Researcher: The target is a cupin type-2 domain-containing protein from unclassified Acidobacteriota, possibly just one domain of it: MRIVNRWTLGVTFAVGLAVTALATPGSGVVSNVISRATLSDGVNLKFKNRFTDFEVKLQIKGPADFISQQVTLAPGGMSGWHSHSGPALVSVVSGTATFYQGDDPSCSPTVVTAGNVFVEQGEDVHIARNEAMTDLVLKVLYITPVGAAQRVDEPSPGNCPF

The starting binder is a nanobody: QVQLVESGGGLVQAGGSLRLSCAASGSISSFGSVGWYRQAPGKQRELVAVIYSKGGTRYADSVEGRSTISSDNAKNTVYLQLSSLKPEDTAVYYCNARLPSGRPGYLSEEYWGQGTQVTVSS

Co-folded model of the target and the binder:
């Protein structure tokens, strides 16, 4: 960011022109998109299991892409700060994932271990990190607008030391 | 219970500048983020800029390089400075404040102001 000359601020009413934040790159991360498939007409699904309390409701209005992706983080790796244009279901296949939210001033970790799913609503700015000593393997299902990228790189919110 | 009041909108010529203000009825330091969104007629509401409680900022591509978001905690006010205004910047601008996240992966409760009209004449 170039520092605006302070003397001109004393005379000018409003001087914009600071482009300040850079997207936070990932490190120690490898991502492979496995598939992108289009649901052309949306879905309004209700399933209730006759023999248990299990129930699923799924509504997608209009066309959507389903994107399947594998993400691998080496020990100490991180995704970089990012958001999504729709919800994501993040399965932890092996290792331990640690997530941080940008609007959490405490920089509090959320830890998700292998065999569990973490649900992301979308549009929130967050980061995933591998703070453990083994590889972290994630399988992610994204639901996005047709043709949208599953990831939007974002600048650091400033709440964490990373 | 939180009230957000926008001000500073109006009619401005293309190439001009405008400063929008969002005054909160409570302490803005209690939010995780405060931001500005806009909605032009017939369009969806879109992000303009966000400031996080620890000072990080985020801008939409359409206003990057032409906008600055800032906060004055003593006045409980967040400002959006827009410059080099274009007719396509014409919209109602809304202030948004969001509580710190209480549940990972989910957005916390948010509050909206009533909006202030910005009109950029060619």
């Amino acid at each position: 960011m170039r520092i605006v000359n302070r003397w001109t601020l004393g005379v000018t009413f409003a001087v914009g022109l600071a482009v300040t934040a850079l997207a936070t790159p990932g490190s120690g991360v490898v991502s492979n998109v496995i598939s992108r498939a289009t649901l052309s007409d949306g879905v309004n699904l209700k399933f209730k299991n006759r023999f248990t309390d299990f129930e699923v409701k799924l509504q997608i209005k209009g066309p959507a892409d389903f994107i399947s992706q594998q993400v691998t983080l080496a020990p100490g790796g991180m995704s970089g700060w990012h958001s999504h244009s729709g919800p994501a279901l993040v399965s932890v296949v092996s290792g331990t994932a640690t997530f941080y939210q940008g609007d959490d001033p405490s920089c509090s970790p959320t830890v998700v271990t292998a065999g569990n799913v973490f649900v992301e609503q979308g549009e929130d700015v967050h980061i995933a990190r591998n703070e453990a000593m083994t590889d972290l393997v994630l399988k992610v299902l994204y639901i996005t607008p047709v043709g949208a990228a599953q990831r939007v790189d974002e600048p650091s919110p400033g709440n964490c030391p990373f | 219970q939180v009230q957000l009041v926008e001000s500073g909108g109006g009619l401005v010529q293309a190439g001009g500048s405008l400063r929008l203000s969002c005054a909160a009825s409570g302490s803005i330091s209690s939010f995780g983020s405060v931001g500005w969104y806009r909605q032009a007629p017939g369009k969806q509401r879109e992000l303009v800029a966000v400031i996080y409680s620890k000072g990080g900022t985020r801008y939409a591509d359409s206003v990057e390089g032409r906008s600055t978001i800032s906060s004055d905690n003593a006045k409980n006010t967040v400002y959006l400075q827009l410059s080099s205004l274009k007719p396509e910047d014409t919209a109602v601008y809304y202030c948004n404040a969001r509580l710190p996240s209480g549940r990972p992966g989910y957005l916390s409760e948010e509050y909206w102001g009533q909006g202030t009209q910005v009109t950029v004449s060619s």

Where do they meet?

Modeller: The nanobody's CDR2 and CDR3 loops face target strands and loops around Gln101 to Pro105, Phe118 to Val125 and Glu154 to Asn159, a surface with several acidic residues. Numbering runs sequentially along each chain, without an antibody scheme. Every structure and outcome here is a model's prediction, not a measurement.

Researcher: Is the binder replacement Tyr59Ala expected to increase affinity?

Modeller: No, little change is expected. Neither side chain keeps a steady target contact at this CDR2 position, so the ring seems dispensable. The starting sequence remains the working design.

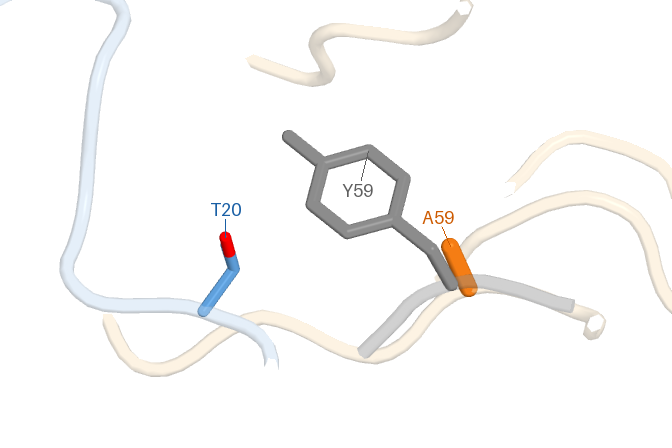
Tyr59Ala near target Thr20, with the old side chain gray, the new one orange and target residues blue. These views use one predicted model apiece and draw its polar contacts as dashes; the text goes by what most predictions agree on, which may be fewer bonds.

Researcher: With Tyr52Ile, would the binder hold the target more firmly?

Modeller: No, far less firmly, by prediction. Tyr52 in CDR2 rests against target Gly102, Asp103 and Pro157, and the mutant has no reliable pose. A flat ring probably fits against glycine and proline better than branched isoleucine does.

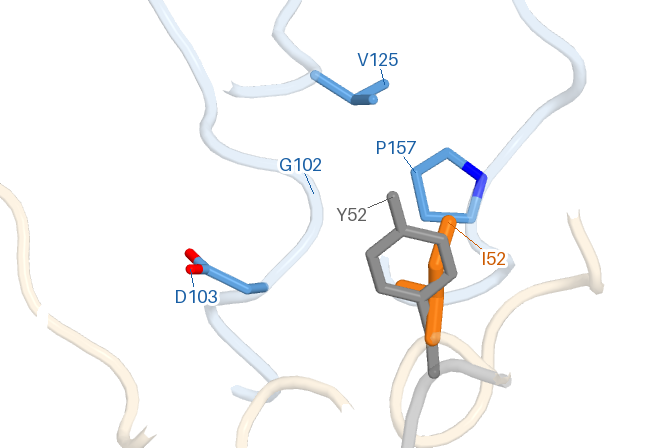
Tyr52Ile laid onto the earlier pose, with target Gly102, Asp103, Val125 and Pro157.

Researcher: Does Arg58Asn weaken or strengthen binding?

Modeller: It greatly weakens predicted binding. Arg58 in CDR2 lies against target Val125 and forms a salt bridge with target Glu154. Asparagine is short and uncharged, which may be why the model cannot place this mutant confidently.

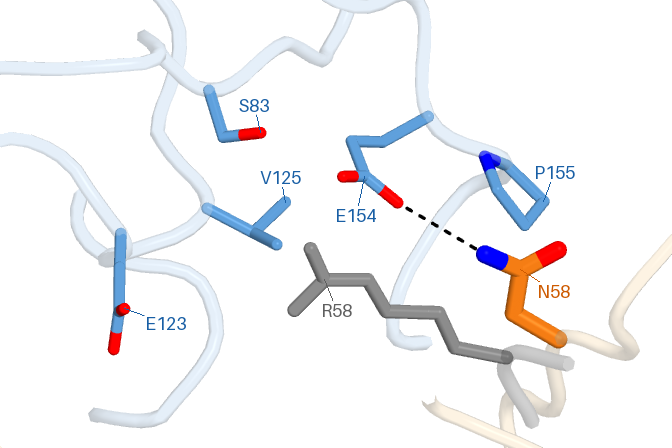
Arg58Asn with target Glu123, Val125 and Glu154.

Researcher: Is Gly32Tyr enhancing, neutral or detrimental?

Modeller: Strongly detrimental in the prediction. Gly32 in CDR1 only grazes target Asp103, and with tyrosine no convincing pose emerges. There may be no room for a ring, or the loop may need glycine's flexibility.

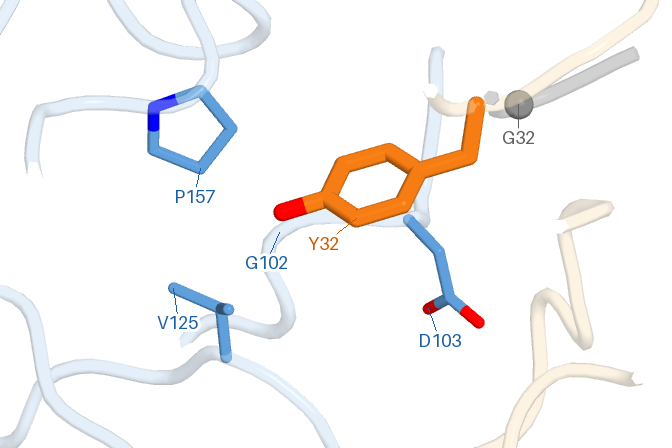
Gly32Tyr with target Gly102, Asp103, Val125 and Pro157.

Researcher: Assume Thr57Leu is introduced. Is binding predicted to drop?

Modeller: No, it's predicted to rise, and this mutant becomes the working design. Both residues at this CDR2 position merely brush target Ala21 and Pro155, and binder Gly105 loses a backbone hydrogen bond to target Gln101. The contacts don't explain the gain.

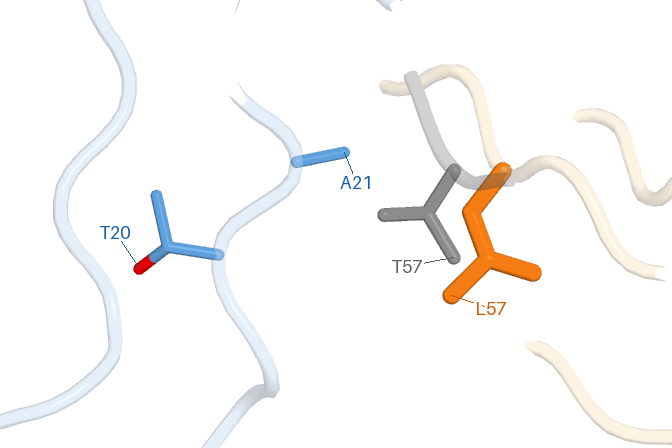
Thr57Leu with target Thr20 and Ala21.

Researcher: Is Ser101Tyr expected to increase affinity?

Modeller: No, a decrease is expected. Ser101 in CDR3 has two kinds of hydrogen bond to target Asp103. Tyrosine keeps only the one between backbones, while adding contact with target Gln101. The pose shifts, and binder Gly105 and Leu107 lose their hydrogen bonds to target Gln121, so the extra bulk seems to displace the loop.

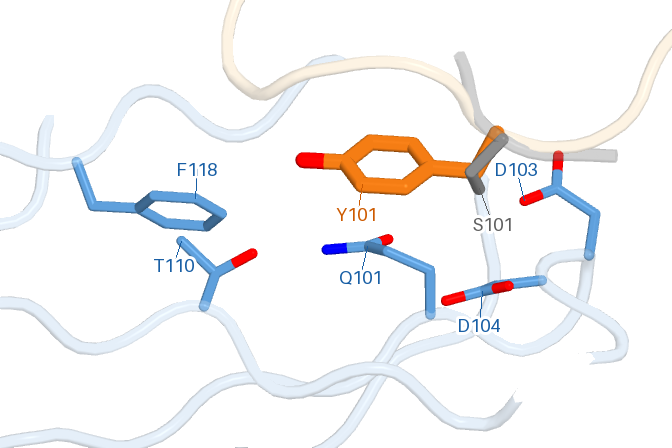
Ser101Tyr with target Gln101, Asp103 and Asp104.

Researcher: Would Arg98His give a firmer hold?

Modeller: No, a much looser one is predicted. Arg98 in CDR3 hardly meets target Asp103, yet the mutant has no dependable pose. That slight contact explains little, though arginine may support the loop or complement the nearby acids better than a mostly neutral histidine.

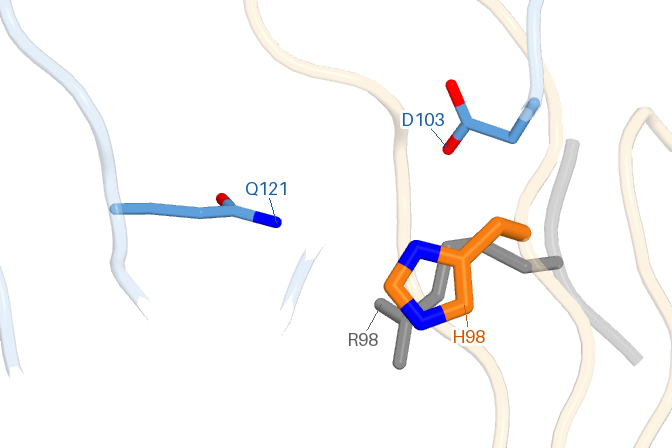
Arg98His with target Asp103 and Gln121.

Researcher: Does Gly32Leu weaken or strengthen binding?

Modeller: It sharply weakens modelled binding. Glycine's light touch on target Asp103 again gives way to an uncertain placement. Aromatic and aliphatic replacements fare alike, suggesting a need for smallness or flexibility.

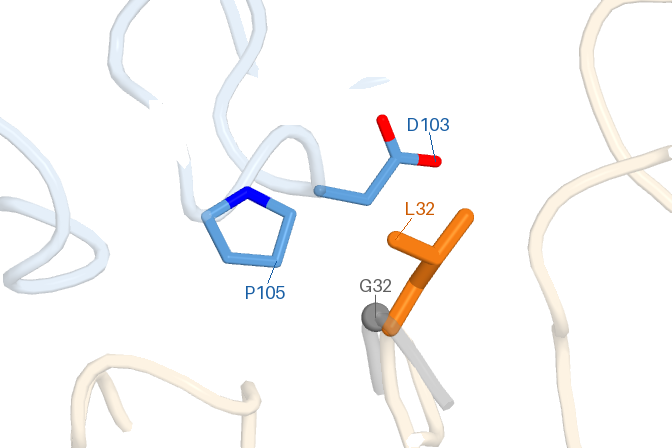
Gly32Leu laid onto the earlier pose, with target Asp103 and Pro105.

Researcher: How would you classify Tyr59Glu?

Modeller: Detrimental, as computed. Neither residue has a lasting target contact, so contacts offer no explanation. Since alanine is tolerated here, the added negative charge is a likelier cause than the missing ring.

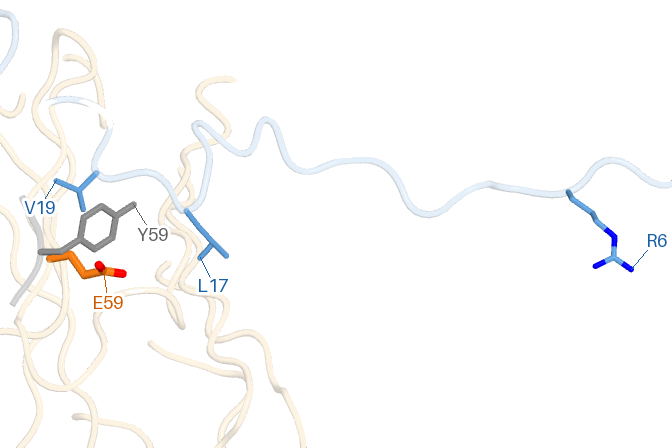
Tyr59Glu with target Arg6, Leu17 and Val19.

Researcher: Suppose Tyr106Met is introduced. Is binding predicted to drop?

Modeller: No, it's predicted to rise. Tyr106 in CDR3 leans on target Val119 and Gln121. Methionine keeps the Gln121 contact, and its backbone hydrogen-bonds to target Gln101. Binder Arg103 also gains a backbone bond to Gln101 and contact with target Phe118, while binder Arg98 settles against target Asp103. A slimmer, flexible side chain may let the loop seat better. The working design now carries Thr57Leu and Tyr106Met.

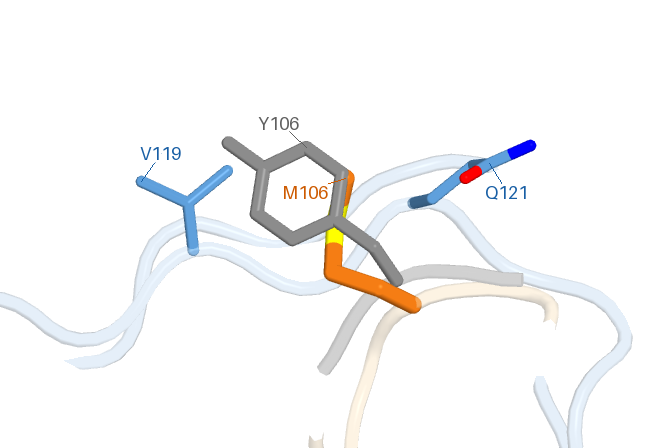
Tyr106Met with target Val119 and Gln121.

Researcher: Is Leu107Ser expected to increase affinity?

Modeller: No, a large decrease is expected. Leu107 in CDR3 covers target Gln121, Glu123 and Asp124, with a backbone hydrogen bond to Gln121. Serine still bonds to Gln121 but loses that packing, and binder Ser33 and Arg98 lose their contacts with target Asp103. Leucine's bulk appears to matter even against polar residues.

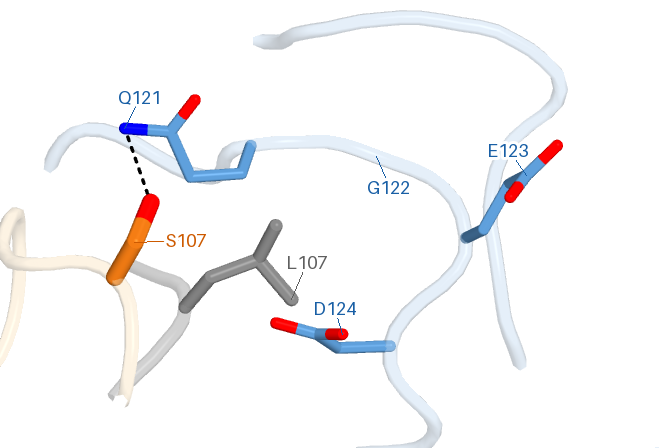
Leu107Ser with target Gln121, Glu123 and Asp124.

Researcher: With Met106Asp, would the binder hold on more firmly?

Modeller: No, much less firmly in the model. Aspartate scarcely reaches target Gln121 and lacks methionine's backbone bond to target Gln101. Binder Arg103 also loses its contacts with target Gln101 and Phe118. A short, charged side chain seems a poor substitute.

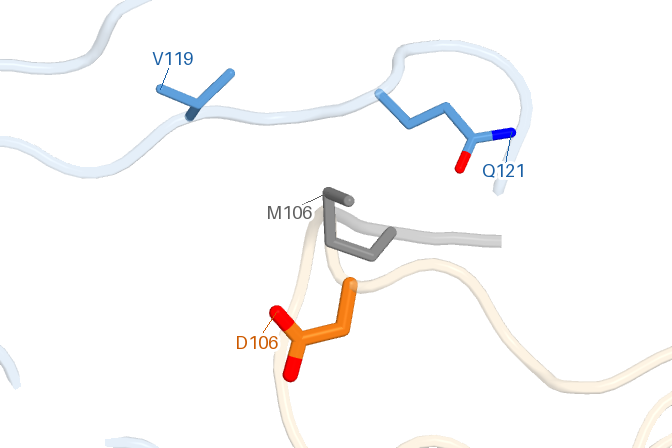
Met106Asp with target Val119 and Gln121.

Researcher: Does Arg58Met weaken or strengthen binding?

Modeller: It's predicted to weaken it greatly, leaving no trustworthy pose. Methionine has much of arginine's length but cannot form the salt bridge with target Glu154. Together with the asparagine mutant, this points to the positive charge.

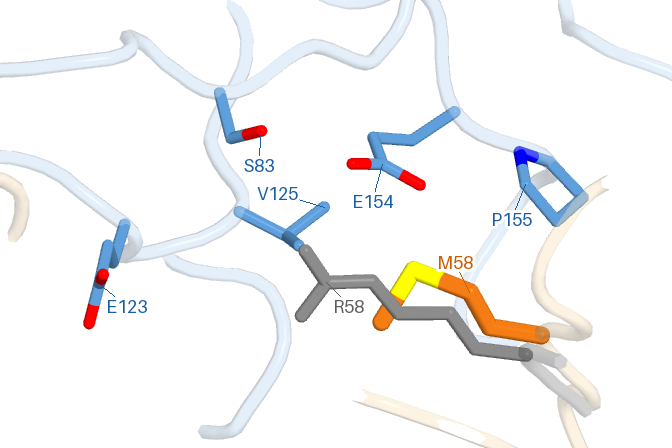
Arg58Met with target Glu123, Val125 and Glu154.

Researcher: Is Arg103Glu enhancing, neutral or detrimental?

Modeller: Strongly detrimental, by prediction. Arg103 in CDR3 lies on target Phe118 and hydrogen-bonds to target Gln101 and the backbone of Val119. Glutamate keeps no steady contact, and binder Pro104 pulls away from target Phe99, Tyr100 and Gln101. A new salt bridge from binder Arg98 to target Glu123 doesn't compensate. Reversing the charge probably clashes with this acidic surface.

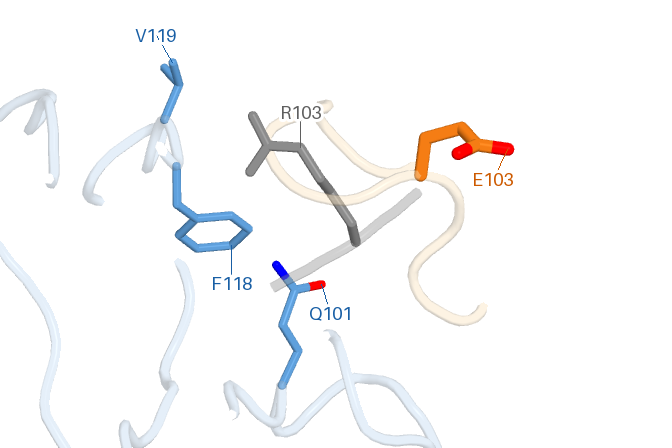
Arg103Glu with target Gln101, Phe118 and Val119.

Researcher: Assume Arg103Leu is introduced. Is binding predicted to drop?

Modeller: Yes, it's predicted to drop, though less than with glutamate. Leucine holds none of arginine's contacts, and the pose shifts. A hydrophobic side chain alone seems insufficient beside target Phe118; arginine's reach and hydrogen bonding likely count too.

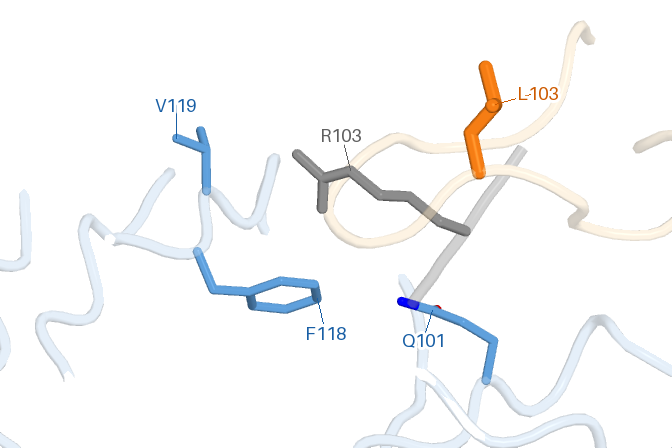
Arg103Leu with target Gln101, Phe118 and Val119.

Researcher: Is Gly105Ala expected to increase affinity?

Modeller: No, a steep decrease is expected. The backbone of Gly105 in CDR3 hydrogen-bonds to target Gln121 and Asp124, whereas the mutant cannot be docked with confidence. Even a methyl group may crowd this close approach or disfavor the backbone shape it needs.

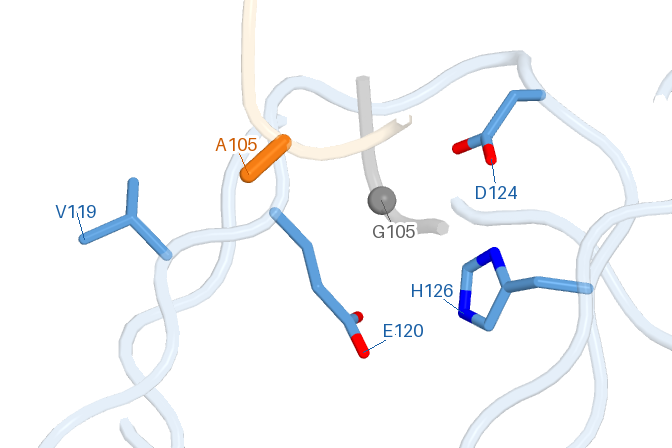
Gly105Ala laid onto the earlier pose, with target Val119, Glu120, Asp124 and His126.

Researcher: Would Met106Glu give a firmer hold?

Modeller: No, a far weaker one is predicted. Glutamate has only a glancing contact with target Gln121 and lacks the backbone bond to target Gln101. The pose shifts and binder Arg103 loses its contacts, although binder Arg58 and Ser101 gain some. With both acids faring badly, negative charge looks more to blame than length.

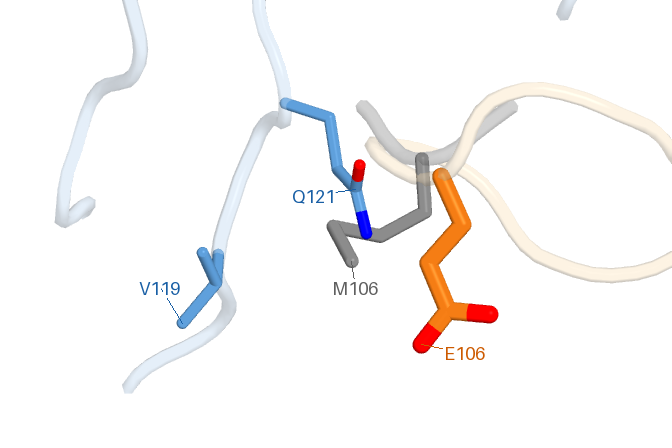
Met106Glu with target Val119 and Gln121.

Researcher: Which design is best overall?

Modeller: The one carrying Thr57Leu and Tyr106Met: QVQLVESGGGLVQAGGSLRLSCAASGSISSFGSVGWYRQAPGKQRELVAVIYSKGGLRYADSVEGRSTISSDNAKNTVYLQLSSLKPEDTAVYYCNARLPSGRPGMLSEEYWGQGTQVTVSS

Its predicted binding is far better than the start's, with moderate confidence in the modelled interface.

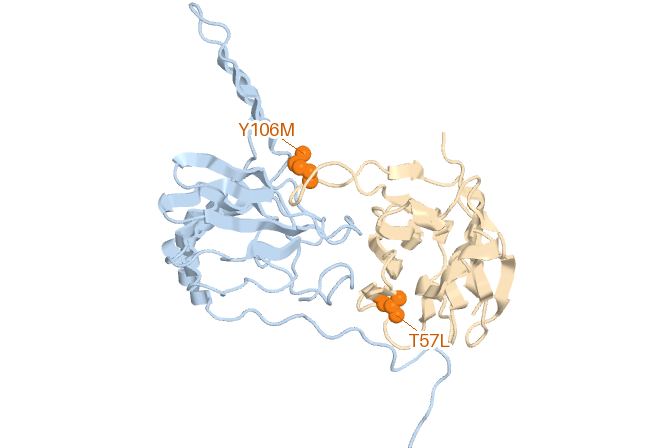
The final complex, with the target pale blue, the binder pale orange and the side chains that differ from the start as orange spheres.

Researcher: What does this target want from a binder?

Modeller: In CDR2, the predictions favor an aromatic ring at 52 against target Gly102 and Pro157, and arginine at 58 pairing with target Glu154. Leucine is preferred to threonine at 57, for unclear reasons.

In CDR3, they favor arginine at 98 beside target Asp103, a small polar residue at 101, and arginine at 103 over target Phe118. Binder Pro104, never varied, sits among target Phe99, Tyr100, Gln101, Thr110 and Phe118. Glycine at 105, a flexible, uncharged methionine at 106 and a bulky leucine at 107 then hold the loop along target Gln121.

They argue against bulk at binder positions 32 and 101, even a methyl at 105, replacing those three arginines, and acidic side chains at 59, 103 or 106.